Designing a minibinder against a dinitrogenase iron-molybdenum cofactor biosynthesis protein

A serine near the end of a target helix lies against both helices of the starting binder. The target is a dinitrogenase iron-molybdenum cofactor biosynthesis protein from the Terrabacteria group, and the binder is 78 residues long. All structures and binding outcomes here come from computation, not from experiment.

Target sequence: MKIAVSAQGKSVEAAVDPRFGRCPYLVIVDTATMDAEGMDNPGALAGTGAGVAAAQIAADAGAEAVITGVVGPHAFEALSSGKIRAYGPAKGSVRDAVEQFQAGQLGELQQPNAPLHAGDRRHLT

Starting binder: NKLVEELEEIEDDLITAIKYIEFAIRMIRKLIRKLKEEGSEETKEALFELIRMSLEIIRNMLSDILEEYEEVEKENNQ

This is the structural model for those sequences.
């Protein structure tokens, strides 16, 4: 399966980045072969909607999951619409994150983990 | 300055809604293509589910933005 890892660089040796929409790169890893492709995340410099843009990049790459730390409400909605599950947080490099994922050591995010007040206010009222 | 900041936030929320709509359209297009190729009941059910979910998300996003605007308008008229 393909997974997308929010990262500070383009290789499996790069450190993970905990912010899904604001990470400078996504590293796409095929877990069957461990082949990896680093992709720019141009949405990281956007004033708004960065998480939705990152979700589009992951979806276009064929990712079935993302490994990250923080996912805002609209990013989570986009990932859910694309049937892409979010996992984290992970520690260390992209390689380490993939190994943690394959070992079942990462929790799946069941909801956005942005500040409840900001995101939930738009959806609850 | 506060008024401008609040109006810029509304603009940003509209931009985010546009990005989500574009995302939804791309996903719907993929499933329509799959339905044309395979015609399976499973693909049809997935497409209906996606369309309903995305429309509800879009509606909620726009409703939230309208509510934000109404609060800004109300404060400006005090």
């Amino acid at each position: 399966m393909k997974i997308a890892v929010s990262a500070q660089g383009k290789s499996v040796e790069a450190a993970v980045d905990p912010r899904f929409g604001r990470c400078p790169y996504l590293v796409i890893v095929d877990t069957a072969t461990m082949d990896a492709e680093g992709m720019d995340n141009p949405g990281a410099l956007a004033g708004t909607g960065a998480g939705v843009a990152a979700a589009q990049i992951a979806a276009d790459a064929g990712a079935e999951a993302v490994i990250t730390g923080v996912v805002g409400p609209h990013a989570f909605e986009a990932l859910s619409s694309g049937k892409i599950r979010a996992y984290g947080p992970a520690k260390g490099s992209v390689r380490d994150a993939v190994e943690q994922f394959q070992a079942g050591q990462l929790g799946e995010l069941q909801q956005p983990n942005a500040p409840l007040h900001a995101g939930d206010r738009r959806h609850l009222t | 300055n506060k008024l401008v900041e609040e109006l810029e936030e509304i603009e940003d929320d509209l931009i985010t809604a546009i990005k989500y709509i574009e995302f939804a359209i791309r996903m719907i297009r993929k499933l329509i293509r799959k339905l044309k190729e395979e015609g399976s009941e499973e693909t049809k059910e997935a497409l209906f589910e996606l369309i309903r979910m995305s429309l509800e998300i879009i509606r909620n996003m726009l409703s939230d933005i309208l509510e934000e605007y109404e609060e800004v308008e109300k404060e400006n008229n005090q």

That serine is the target's S81, contacted by the binder's Y20, L50 and M53. Nearby, binder F23 rests among target A55, Q56, A59, A78 and G82, while the same binder helix runs past the target loop bearing T48 and G49. Mutations are always in the binder, and each variant is made from, and compared with, the best design so far.

1. E9N, I15V, F23M and L50F together are predicted to impair binding severely. Originally E9 grazes target R122, I15 meets T48, F23 covers the alanine-rich patch and L50 rests on S81. The variant has no reliable placement on the target, and no single mutation can be blamed.

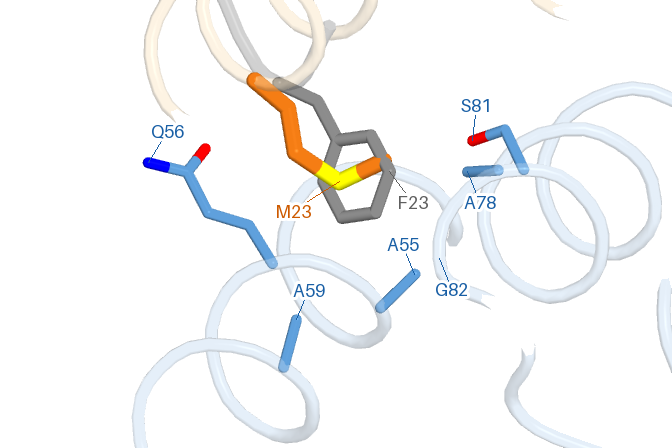
F23M beside target A55, Q56, A59 and A78, with the old side chain gray, the new one orange and target residues blue. Throughout, dashed lines are the polar contacts of just the one model drawn; some don't hold up in repeat predictions, and the text doesn't count them.

2. Y20F is predicted to impair binding. Tyrosine lies against target A78 and S81 and hydrogen-bonds to the serine, whereas phenylalanine keeps only the A78 contact. The missing hydroxyl probably accounts for the loss.

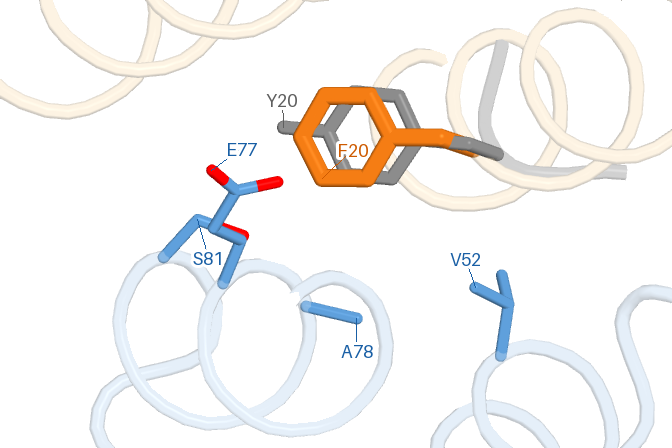
Y20F with target V52, E77, A78 and S81.

3. Y20H is predicted to impair binding sharply, leaving no dependable model of the complex. Histidine can form hydrogen bonds, but its shorter, more polar side chain may be unable to both cover target A78 and reach S81. Y20 stays.

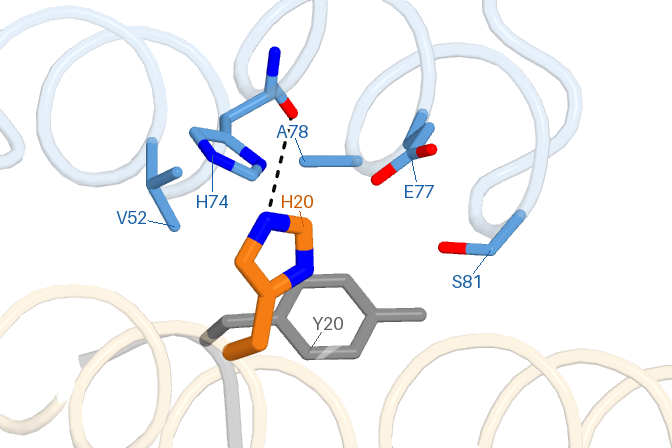
Y20H with target H74, E77, A78 and S81.

4. E22D leaves predicted binding essentially unchanged. Both acids only brush target Q56, so side-chain length seems to matter little here. E22 is retained.

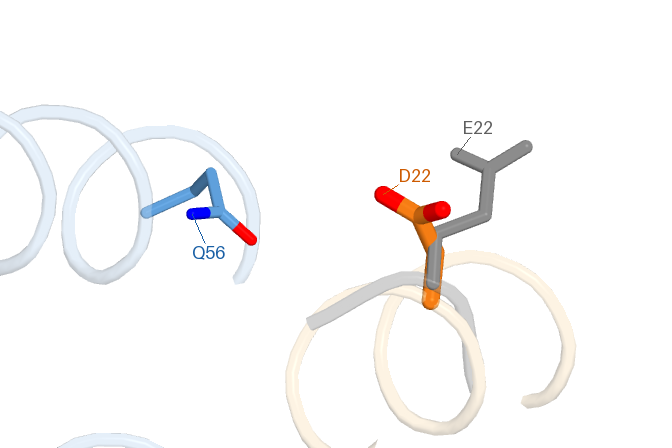
E22D beside target Q56.

5. With E22S, binding is predicted to be greatly impaired, and the binder's position becomes uncertain. The marginal contact of E22 with target Q56 does not explain this. Since aspartate is tolerated, the negative charge may matter.

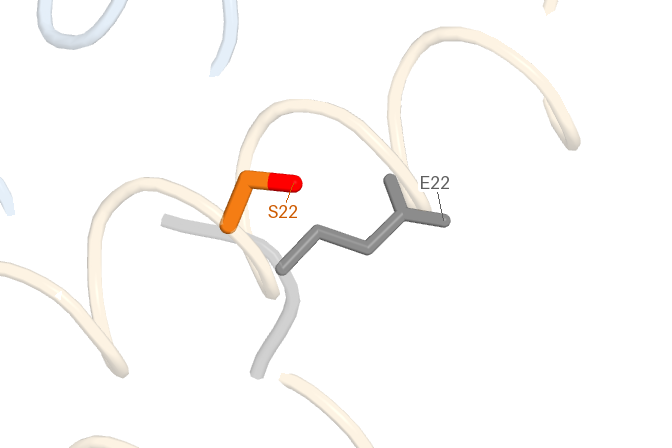
E22S, with no target residue close enough to be drawn.

6. F23Y is predicted to impair binding heavily. Phenylalanine sits against target A55, Q56, A59, A78 and G82, but tyrosine yields no credible complex. This largely nonpolar patch may offer the added hydroxyl neither room nor a partner.

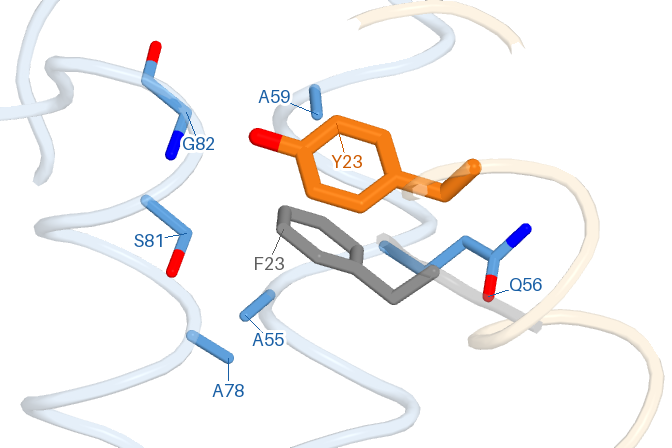
F23Y among target A55, Q56, A59, A78 and G82.

7. M27L is predicted to improve binding. Methionine touches target A59, while leucine settles against S81 and G82, and binder F23 gives up its own contact with G82. The branched, less flexible side chain may fit this helix end more snugly. The variant becomes the best design so far.

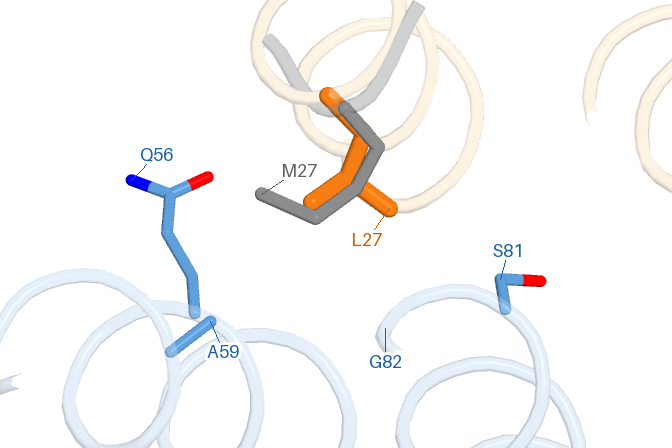
M27L with target Q56, A59, S81 and G82.

8. Combining E5D, K19M, A46E and M53L is predicted to improve binding. Binder position 46, previously without a steady contact, gains a salt bridge to target K83. M19 still meets G49 but loses the lysine's contact with V52 and its hydrogen bond to the T48 backbone. L53 only skims S80 and S81, where methionine rested on S81, and position 5 makes no lasting contact either way. The salt bridge is a plausible source of the gain, although it is not tested alone. All four mutations are carried forward.

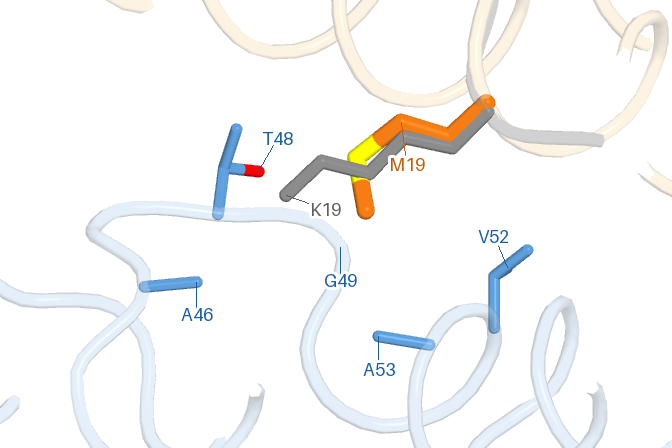
K19M with target T48, G49, V52 and A53.

9. E9Q makes no appreciable difference to predicted binding. In the best design so far, E9 lies against target H117 and hydrogen-bonds to it. Glutamine does the same and adds a hydrogen bond to R122, suggesting that a neutral polar group serves as well as the acid. E9 is kept.

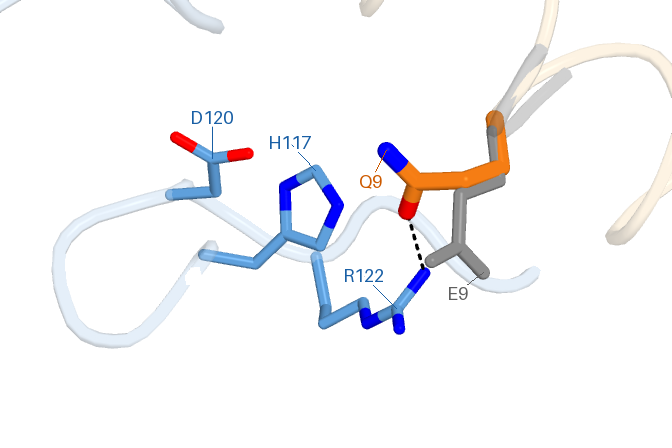
E9Q with target H117, D120 and R122.

10. E8Q, D12S, M19W and E46Y are together predicted to impair binding substantially. Q8 keeps a backbone hydrogen bond with target R122 but no longer packs against it. S12 exchanges the R122 salt bridge for hydrogen bonds to T48 and D120. Y46 still touches K83 but replaces that salt bridge with a hydrogen bond to the S81 backbone. W19 extends beyond G49 to V52 and A53, while binder T16 and Y20 lose their packing on G49 and S81, respectively. The new contacts may not make up for the lost charge pairs and disturbed fit, but the causes cannot be separated.

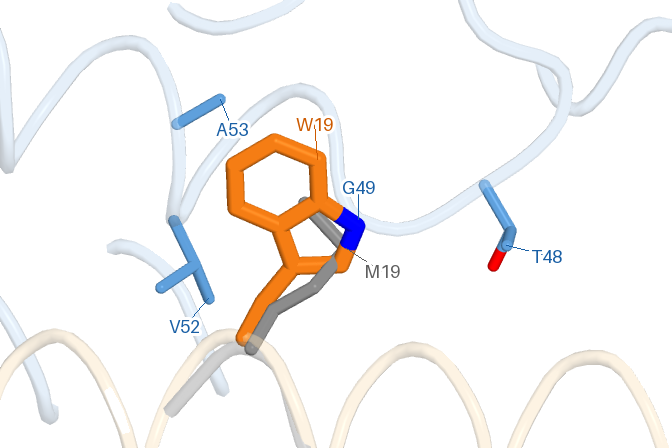
M19W with target T48, G49, V52 and A53.

11. For D12L, M19A, F23Q and M61S, binding is predicted to be severely impaired, with no trustworthy arrangement of the complex. Leucine cannot keep the salt bridge of D12 to target R122, and glutamine brings a polar group to the alanine-rich patch. The methionines that touch target G49 and H74 give way to much smaller residues. Any of these changes could contribute.

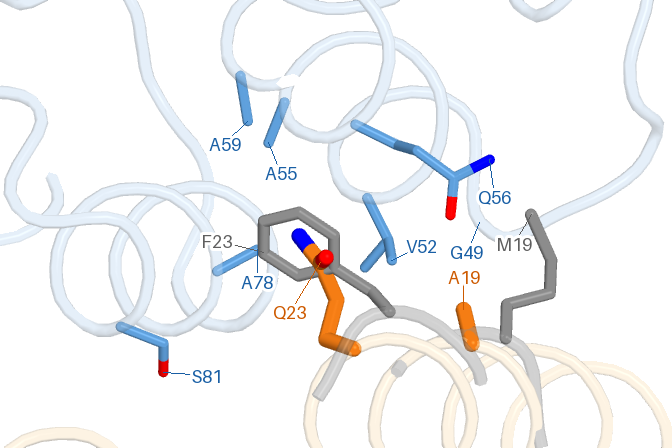
F23Q and M19A, laid onto the earlier design's pose, with target G49, V52, A55, Q56, A59 and A78.

12. The set E9K, R26E, E46A and L50I is predicted to impair binding drastically, and the variant cannot be placed with confidence. E9 and L50 previously meet target H117 and S81, while R26 and E46 form salt bridges with target D60 and K83. Neither bridge can survive these mutations, and like charges may repel, E26 near D60 and K9 near R122. Their separate effects are unknown.

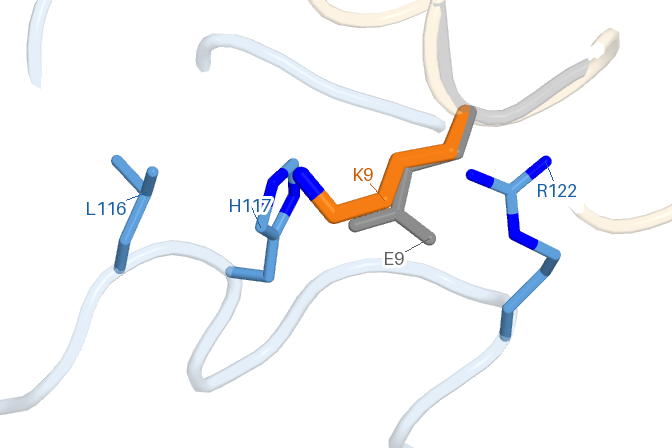
E9K, laid onto the earlier design's pose, with target L116, H117 and R122.

13. D13N, Y20K, L27R and L53I are predicted to impair binding greatly, leaving the binding mode unresolved. Beforehand, D13 hydrogen-bonds to target H117, and Y20, L27 and, faintly, L53 gather around S81. Losing the tyrosine fits the earlier results at position 20, though the other mutations, notably a charge replacing L27, may also contribute.

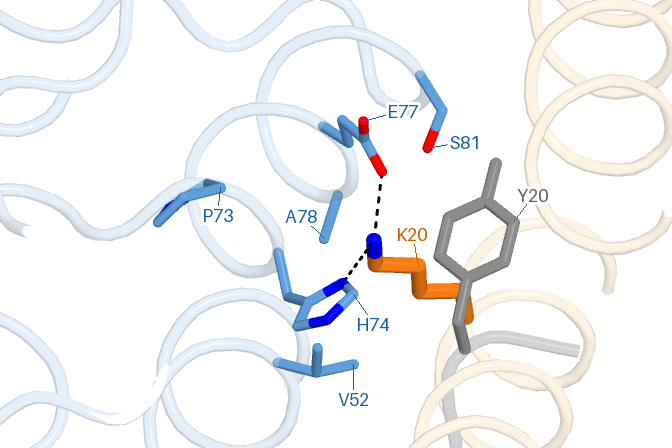
Y20K with target H74, E77, A78 and S81.

14. Under E6D, predicted binding stays about level. Neither residue makes a persistent contact with the target, and the charge is conserved. The mutation is not adopted.

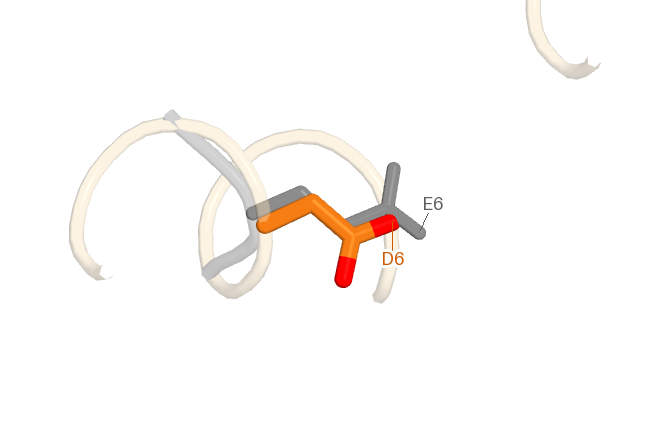
E6D, with no target residue near enough to be drawn.

15. R26K has little effect on predicted binding. Lysine preserves the salt bridge to target D60 but lacks arginine's packing against Q56, so the charge appears to be the more important feature. R26 remains.

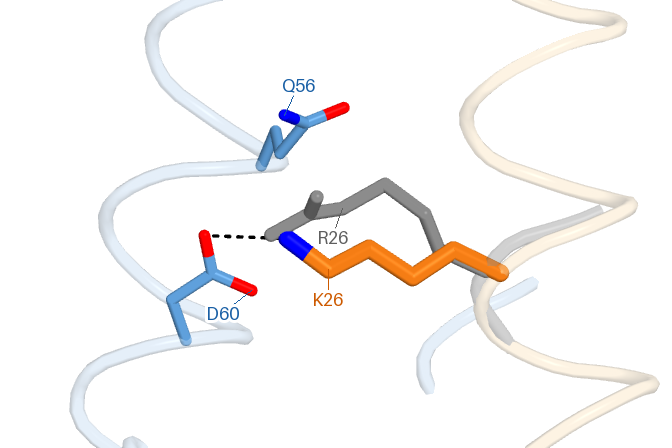
R26K with target Q56 and D60.

16. D5N, E9R, R26E and E46D are jointly predicted to impair binding strongly, and no convincing complex emerges. D5 has no steady partner to lose, but the shorter D46 may struggle to reach target K83. As in variant 12, an acid replaces the partner of target D60 and a base replaces the partner of H117. Repulsion is a reasonable explanation, though neither reversal is tested alone.

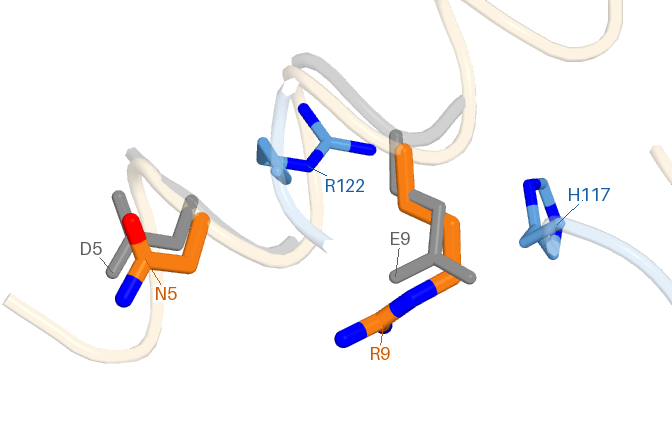
E9R and D5N, laid onto the earlier design's pose, with target H117 and R122.

The best design overall is variant 8, carrying E5D, K19M, M27L, A46E and M53L. It is predicted to bind far better than the starting design, and its interface is modelled with confidence.

Final binder: NKLVDELEEIEDDLITAIMYIEFAIRLIRKLIRKLKEEGSEETKEELFELIRLSLEIIRNMLSDILEEYEEVEKENNQ

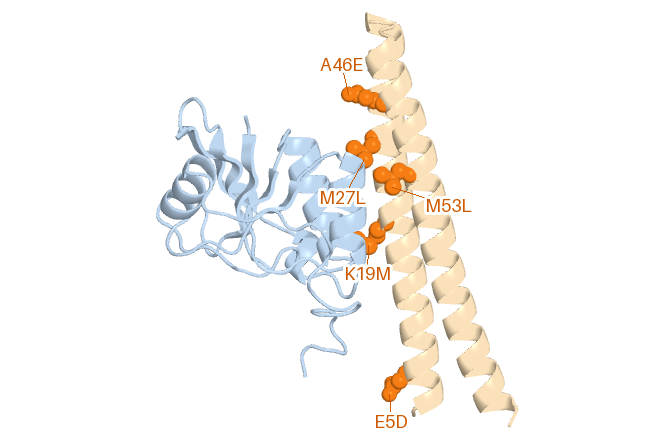
The whole final complex, with the target pale blue, the binder pale orange and side chains that differ from the start as orange spheres.

For this target, the predictions favor a closely fitted core on the binder's first helix: phenylalanine at 23 over the alanine-rich patch, tyrosine at 20 to hydrogen-bond with target S81, and leucine at 27 against S81 and G82. Binder I15, T16 and M19 line the target's T48–G49 loop, while L50, I57 and M61 on the second helix meet target S81, E77 and H74, although none of these is varied alone.

Around the core, they favor complementary charges: arginine or lysine at binder position 26 for target D60, glutamate or glutamine at 9 for H117 and, on evidence from combined mutations only, acids at 12 and 46 for R122 and K83. The changes to avoid are tyrosine at 23, phenylalanine or histidine at 20, serine in place of the acid at 22 and, less certainly, reversed charges at 9 and 26.